# Fitting a nanobody to a STAS domain protein

The starting design is a 120-residue nanobody that sits across two loops and the neighbouring helices of a STAS domain-containing protein from Streptomyces.

Target: MVSHALEQGVLVVTVHDDPGSDGRAVLLARISDLVKGHAPTSLVLVLDGPAAADSAVGVVLRVHRLCSRLGLVMSVATHSAPVRRLLEADADAGGTRLVVLARADTAIRLTAAALTAAA

Starting nanobody: QVQLVESGGALVQPGGSLRLSCAASGRSLSDYVMRWYRQAPGKEREWVAYISSSDDITLYEDSVKGRFTISRDDARNTVYLQMNSLKPEDTAVYYCAARDPRSLPVLLYWGQGTQVTVSS

Modelled complex:
């Protein structure tokens, strides 16, 4: 269903399949557990081919609400223009921004750039 | 520009308790996500605990769950790490870190650290 990697505070989660109506709760729970278990500074969610479906949009938006509450930067990478439009239309401007891009490598690069600290 | 100063590190026996403080100046912490990290000699800095800016959501690394508690006191502009049932493996320099959740790029502001030593 999903795979993940952790790179310098960036959690990258790849969704491999369309969850359908029945799989949305399980998908949400799995992504939520990964986010809470790793406490990343940013999340990149990748929607590969069949995962770029309307049924995944609601899950993405609920994950985004979690990330906003946790103060995590979240981005979504998908080659599906219709899915990108749906995500951009529904993003909450009051929380952490949802960055929506076509390519995962771009999303990883943009969100990893700020992990160095000064005090 | 937020500045962070950790305090409360000490030498303590196994099974003991210790409370670390992270005092902030320059900006109010009420807008910031706060984290604790630790770094043992010869190892990479690792995440320990997390507290959100708005809803008091807390998260813990698995090895400290049930033993450590992160909290914040926005009136005193201070974050705490209560450490119970301390083990020798908890020996490290502990750092607090602050992040403004609205900022892009992601920037962490670090304190200078406080030493915790758990030894008999």
């Amino acid at each position: 269903m999903v795979s993940h990697a952790l790179e310098q505070g960036v959690l990258v989660v790849t969704v491999h399949d369309d969850p359908g109506s029945d799989g949305r709760a399980v998908l949400l729970a799995r992504i939520s557990d990964l986010v809470k278990g790793h406490a990343p500074t940013s999340l990149v969610l990748v929607l590969d081919g069949p995962a770029a479906a309307d049924s995944a949009v609601g899950v993405v938006l609920r994950v985004h609400r979690l990330c906003s509450r946790l103060g995590l930067v979240m981005s979504v990478a998908t080659h599906s223009a219709p899915v990108r439009r749906l995500l951009e239309a529904d993003a909450d401007a009051g929380g952490t921004r949802l960055v929506v891009l076509a390519r995962a490598d771009t999303a990883i690069r943009l969100t990893a750039a700020a992990l160095t600290a000064a005090a | 520009q937020v500045q962070l100063v950790e305090s409360g590190g000490a030498l303590v026996q196994p099974g003991g308790s210790l409370r670390l403080s992270c005092a902030a100046s320059g900006r109010s912490l009420s807008d910031y996500v706060m984290r604790w990290y630790r770094q043992a000699p010869g190892k990479e800095r690792e995440w320990v605990a997390y507290i959100s800016s708005s809803d008091d959501i807390t998260l813990y690394e698995d090895s400290v769950k049930g033993r450590f508690t992160i909290s914040r006191d926005d009136a005193r502009n201070t974050v705490y790490l209560q450490m119970n049932s301390l083990k020798p493996e908890d020996t490290a320099v502990y750092y607090c870190a602050a992040r403004d959740p609205r900022s892009l790029p992601v920037l962490l502001y670090w304190g200078q650290g406080t030493q915790v030593t758990v030894s008999s």

All structures and binding effects here are computed predictions, not laboratory measurements. Numbering runs sequentially along each chain, with no antibody scheme.

The nanobody's R35 hydrogen-bonds to the backbone of one target loop, at A39 and P40. Its Y50 and R99 do likewise on the other, at target L70 and G71. Mostly hydrophobic side chains surround these bonds, with CDR3 reaching target V73 and A114. Each variant builds on the working design, the best so far.

## 1. What happens with P105I?

P105, in CDR3, has no consistent contact with the target.

Result: The variant ranks worse and yields no reliable binding pose. Proline restricts the backbone, so it may support this loop's shape without touching the target.

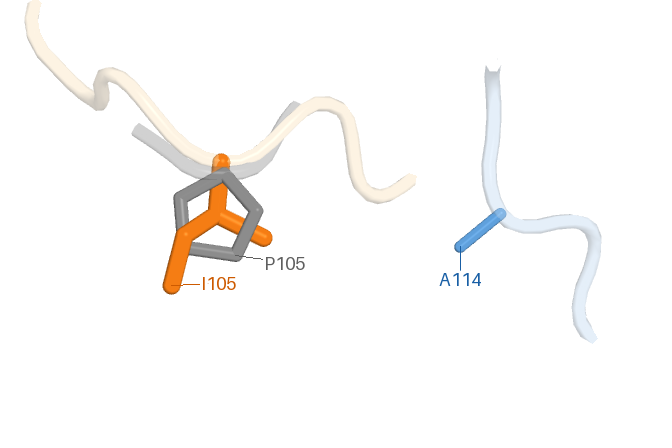
P105I beside target A114, with the old side chain gray, the new one orange and target residues blue. These views use one predicted model apiece and draw its polar contacts as dashes; the text counts only contacts that most of the models share.

## 2. How do R35K, Y50E and L107D fare together?

R35 bonds to target A39 and P40, Y50 bonds to target L70, and L107 rests on target A114.

Result: The combination is predicted to be damaging. The nanobody cannot be placed with confidence. Two new carboxylates may suit these nonpolar patches poorly, but no single mutation can be blamed.

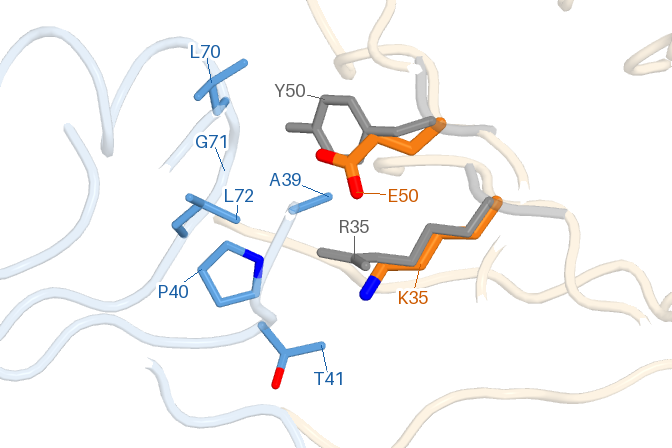
R35K and Y50E overlaid on the earlier pose, with target A39 to T41 and L70 to L72.

## 3. What does L104G do?

L104 in CDR3 leans against target V73. Glycine removes that side chain entirely.

Result: This is a predicted loss, with no dependable pose. Lost packing or added flexibility could be responsible in this version of the loop.

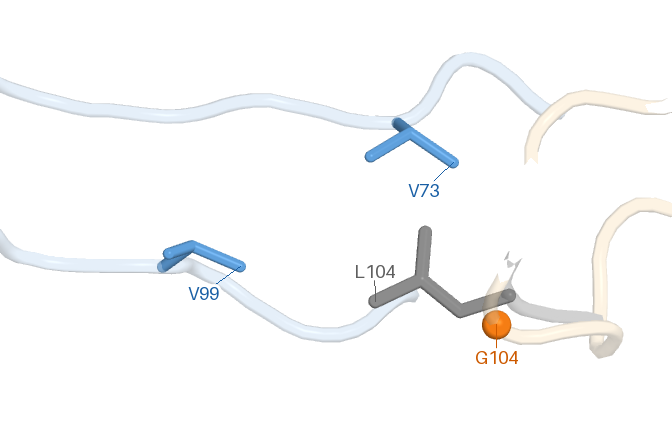
L104G with target V73 and V99.

## 4. How does L108Y compare?

L108 in CDR3 lies against target T41, and tyrosine is a larger, aromatic replacement.

Result: Tyrosine is predicted to diminish binding. The pose is uncertain, though the space beside target T41 may fit leucine better than a rigid ring.

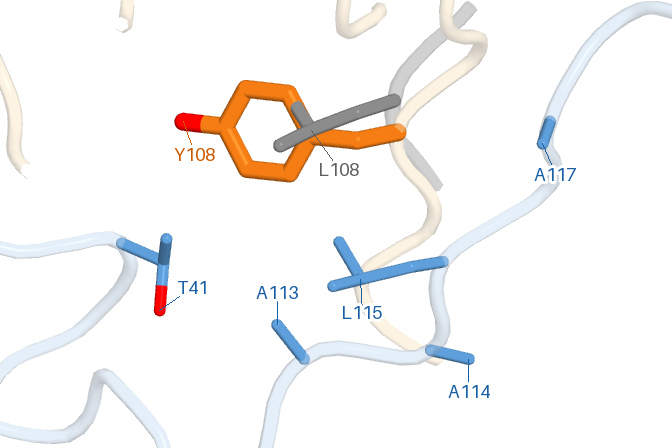
L108Y with target T41, A113 to L115 and A117.

## 5. What difference does V33I make?

V33 in CDR1 touches target G71. Isoleucine adds one carbon and keeps the branched shape.

Result: The mutation is predicted to be advantageous and joins the working design. I33 still touches target G71. Glycine leaves its backbone exposed, and the longer side chain probably fits against it more closely.

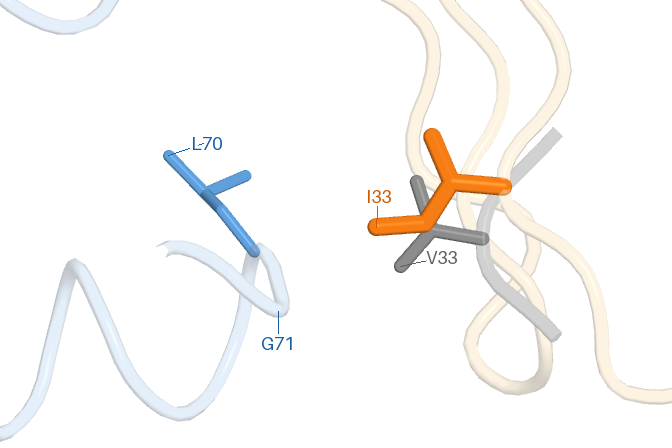
V33I beside target L70 and G71.

## 6. What comes of R99Q, L104G and V106P?

All three lie in CDR3. R99 bonds to the backbone of target G71, and L104 touches target V73. In the working design, V106 now rests on target A113 and shares a backbone hydrogen bond with target A114.

Result: The variant ranks better, and all three mutations carry forward. Q99 switches loops, lying against target T41 and bonding to its backbone. P106 nestles against target T41, S42 and T111, while G104 only grazes target V73 and R97.

L104G was a predicted loss alone, so its effect may depend on its neighbours. Flexible glycine and rigid proline could together permit a different turn, although this variant cannot divide the credit.

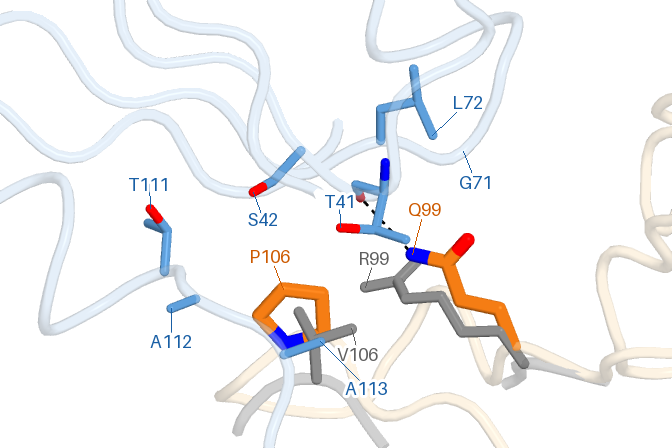
V106P and R99Q with target T41, S42, G71, L72 and T111 to A113.

## 7. What does P105I do in this loop?

P105 still lacks a consistent target contact, but now sits between G104 and P106.

Result: This time isoleucine is predicted to boost binding, and it is kept. I105 meets target A114, a small nonpolar partner on a helix. Perhaps P106 now supplies the stiffness, freeing position 105 for packing. A mutation's value can reverse as its surroundings change.

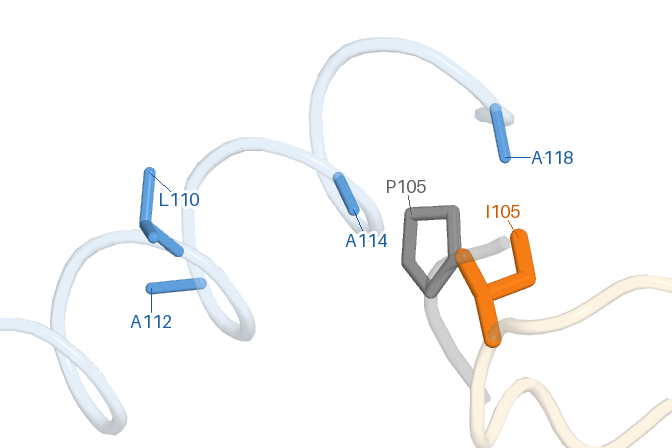
P105I with target L110, A112, A114 and A118.

## 8. What about L59A, P101A and P106M?

L59 in CDR2 contacts target K36 and L70. P101 touches target G71, and P106 sits among target T41, S42, T111 and L115.

Result: A large predicted loss follows, without a trustworthy pose. Removing two prolines may loosen CDR3 while alanine shortens CDR2's reach, but these effects cannot be separated.

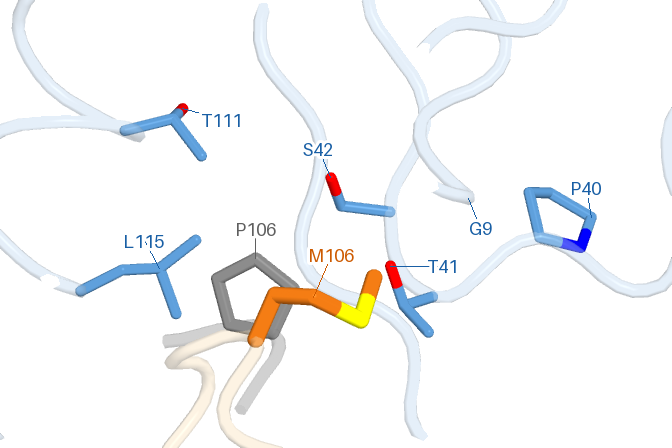
P106M overlaid on the earlier pose, with target P40 to S42, T111 and L115.

## 9. How does the reversal I33V fare?

I33 rests on target G71. Restoring valine tests that extra carbon alongside the remodelled CDR3.

Result: The variant ranks far worse. V33 still touches target G71, while L107 loses target L115 and P106 gains target A114. This supports isoleucine at 33, though the contacts do not explain the size of the drop.

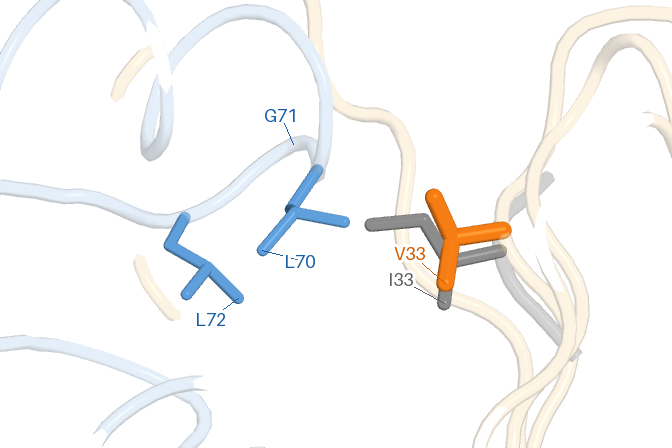
I33V beside target L70, G71 and L72.

## 10. What follows from L59I, L107G and L108Y?

L59 touches target K36 and L70, L107 touches target L115, and L108 touches target T41.

Result: Replacing these leucines is predicted to be very damaging, and no reliable pose emerges. L108Y was already unfavorable alone in the starting design, and glycine at 107 may compound that by removing hydrophobic surface.

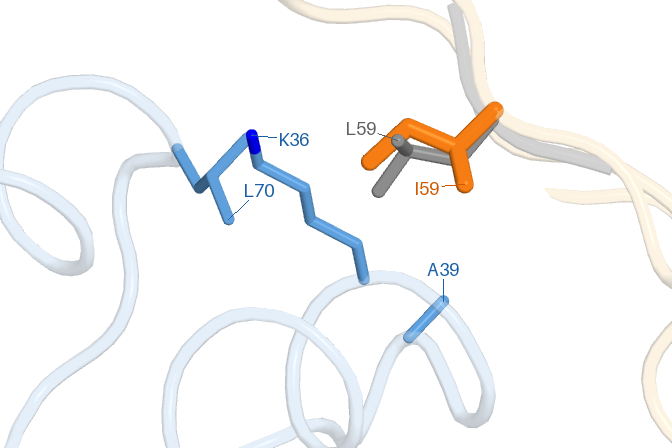
L59I overlaid on the earlier pose, with target K36, A39 and L70.

## 11. Where do Y50I, P106H and L107F land?

Y50 in CDR2 spans target A39 and L70, bonding to the latter's backbone. P106 lies between the target's T41 loop and T111 helix, and L107 meets target L115.

Result: Together they rank far worse, leaving the pose unresolved. Isoleucine cannot make tyrosine's hydrogen bond, and the bulkier rings may crowd the helix.

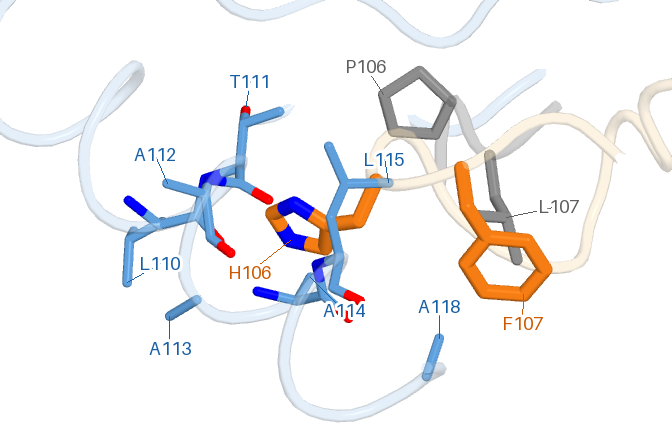
P106H and L107F overlaid on the earlier pose, with target L110 to L115 and A118.

## 12. What changes with I105F?

I105 sits against target A114. Phenylalanine is also hydrophobic, but larger and flatter.

Result: The swap is predicted to diminish binding. F105 keeps the contact with target A114, but P106 loses target T111 and L107 loses target L115. The ring may nudge its neighbours away from the helix.

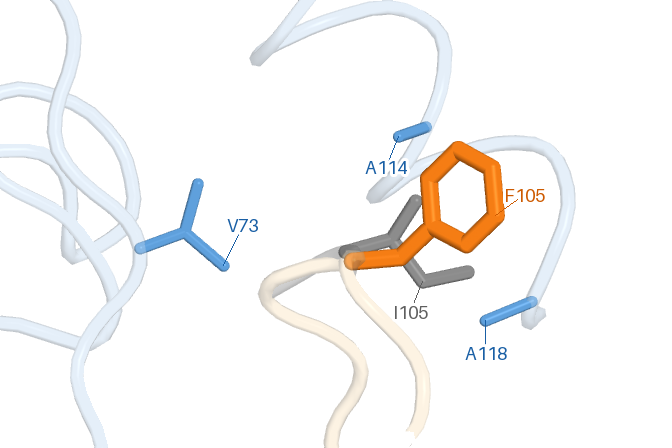
I105F with target V73, A114 and A118.

## 13. How does P101Q perform?

P101 rests on target G71. Glutamine brings flexibility and a polar amide.

Result: It ranks worse. Q101 hydrogen-bonds to the backbone of target G71, but L107 leaves target L115. The new bond apparently fails to repay the loss of proline's shape and rigidity.

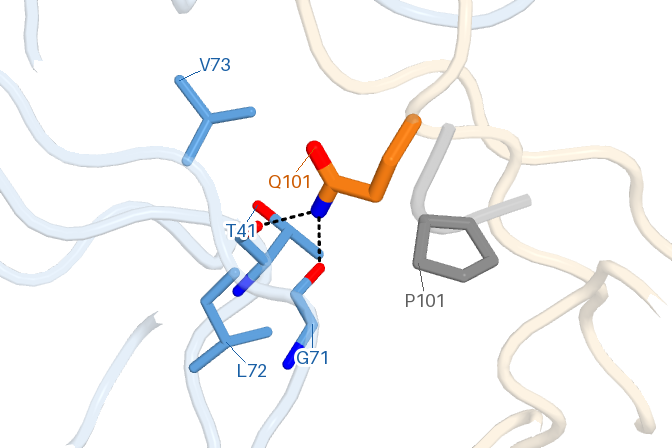
P101Q with target T41 and G71 to V73.

## 14. What does the reversal Q99R do?

Q99 lies against target T41 and bonds to its backbone. This variant restores the original arginine alone.

Result: The predicted loss is large. R99 bonds to target G71 again and P106 gains target V73, but Y50 loses target A39, P101 loses target G71 and P106 loses target T111. Glutamine therefore matters in this design, probably because its shorter, neutral side chain lets the surrounding residues settle.

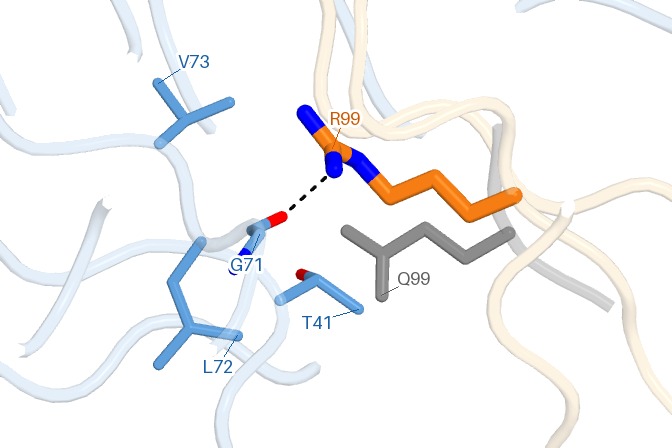
Q99R with target T41 and G71 to V73.

## 15. What happens with R35I, Y50I and I105V?

R35 and Y50 bond to backbone in the two target loops, while I105 touches target A114.

Result: The trio is predicted to diminish binding sharply, with no convincing pose. Aliphatic side chains cannot replace those hydrogen bonds, a plausible cause that is not isolated here.

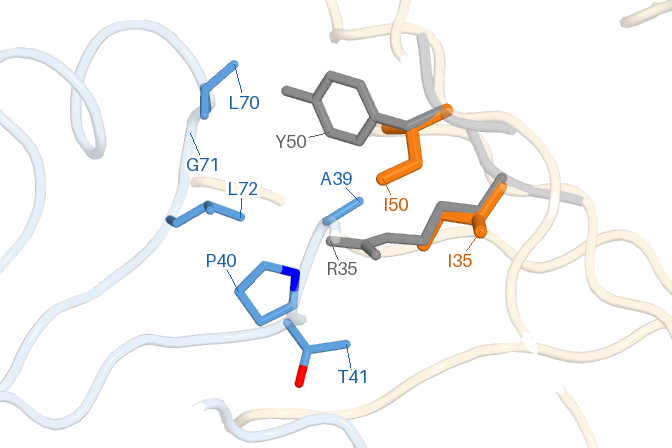
Y50I and R35I overlaid on the earlier pose, with target A39 to T41 and L70 to L72.

## 16. How does S52N fare?

S52 in CDR2 makes no persistent contact with the target.

Result: Asparagine is predicted to be tolerated, ranking about the same, so the working design keeps serine. N52 just brushes target R69, probably too lightly to matter.

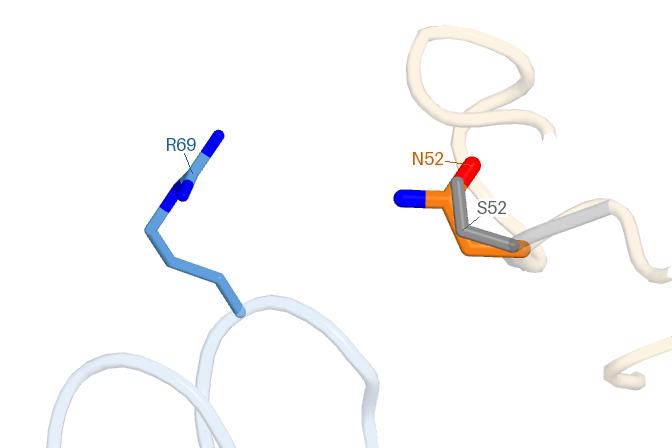
S52N beside target R69.

## 17. What comes of R35Y, I57D and Q99H?

R35 and Q99 bond to the target backbone from A39 to T41. I57 in CDR2 lies against target R69 and L70.

Result: The variant ranks far worse and cannot be positioned reliably. Aspartate could in principle pair with target R69, but it sacrifices hydrophobic packing, and the two rings may miss the backbone bonds. Any of the three could contribute.

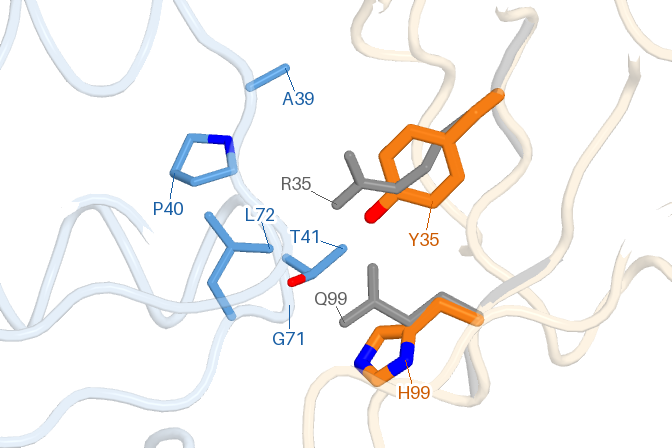
R35Y and Q99H overlaid on the earlier pose, with target A39 to T41, G71 and L72.

## 18. What does Y50T do alone?

Y50 contacts target A39 and L70 and bonds to the latter's backbone. Threonine retains a hydroxyl on a much shorter side chain.

Result: The mutation is predicted to be very damaging, and the pose is uncertain. Tyrosine's ring probably provides both the packing surface and the reach its hydroxyl needs.

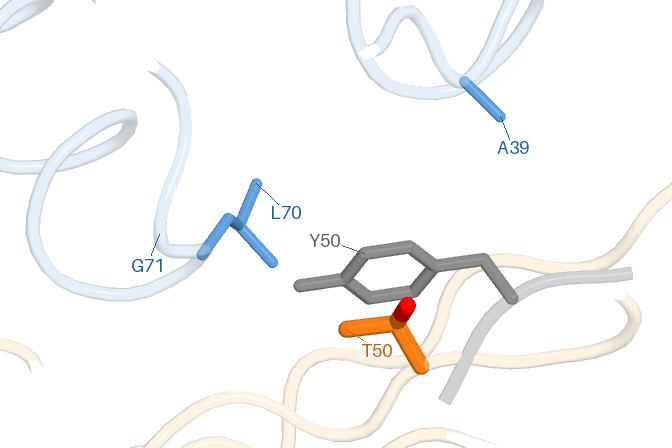
Y50T with target A39, L70 and G71.

## 19. How does P101N compare?

P101 touches target G71, and asparagine offers a shorter amide than glutamine.

Result: This is a predicted loss. N101 bonds to the backbone of target G71 and touches target V73. The pose shifts, with P106 gaining target V73 and losing target S42. As with glutamine, proline's shape seems worth more than an added bond.

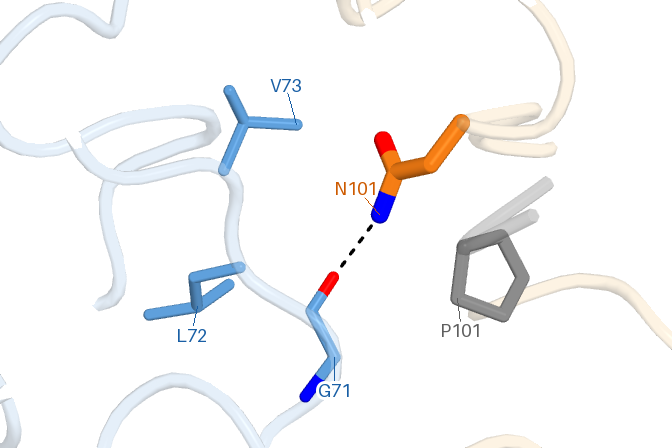
P101N beside target G71, L72 and V73.

## What this target wants from a binder

The best design is variant 7, carrying V33I, R99Q, L104G, P105I and V106P. It ranks far better than the start, and its interface is predicted with confidence.

Final nanobody: QVQLVESGGALVQPGGSLRLSCAASGRSLSDYIMRWYRQAPGKEREWVAYISSSDDITLYEDSVKGRFTISRDDARNTVYLQMNSLKPEDTAVYYCAAQDPRSGIPLLYWGQGTQVTVSS

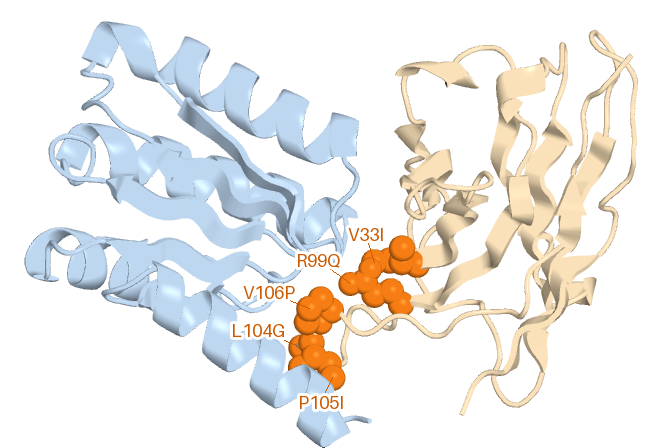
The whole final complex, with the target pale blue, the binder pale orange and side chains that differ from the start as orange spheres.

The predictions favor side chains that reach the target's exposed loop backbone: R35 to target A39 and P40, Q99 to target T41, and Y50 to target L70. Single mutations support glutamine at 99 and tyrosine at 50, whereas R35 changes only in combinations.

Around those bonds, they favor closely fitted nonpolar residues: I33 and P101 on target G71, I105 on target A114, and L108 on target T41. P106 bridges loop and helix, and W47, I57, L59 and L107 complete the packing, although their individual contributions are untested. Isoleucine at 105 is favored only in the later background containing G104 and P106.

In this design, the predictions argue against shortening 33 or 50, restoring arginine at 99, or trading P101 for an amide. The aromatic replacements tried at 105 and 108 are also disfavored, so size and loop shape deserve as much attention as an extra hydrogen bond.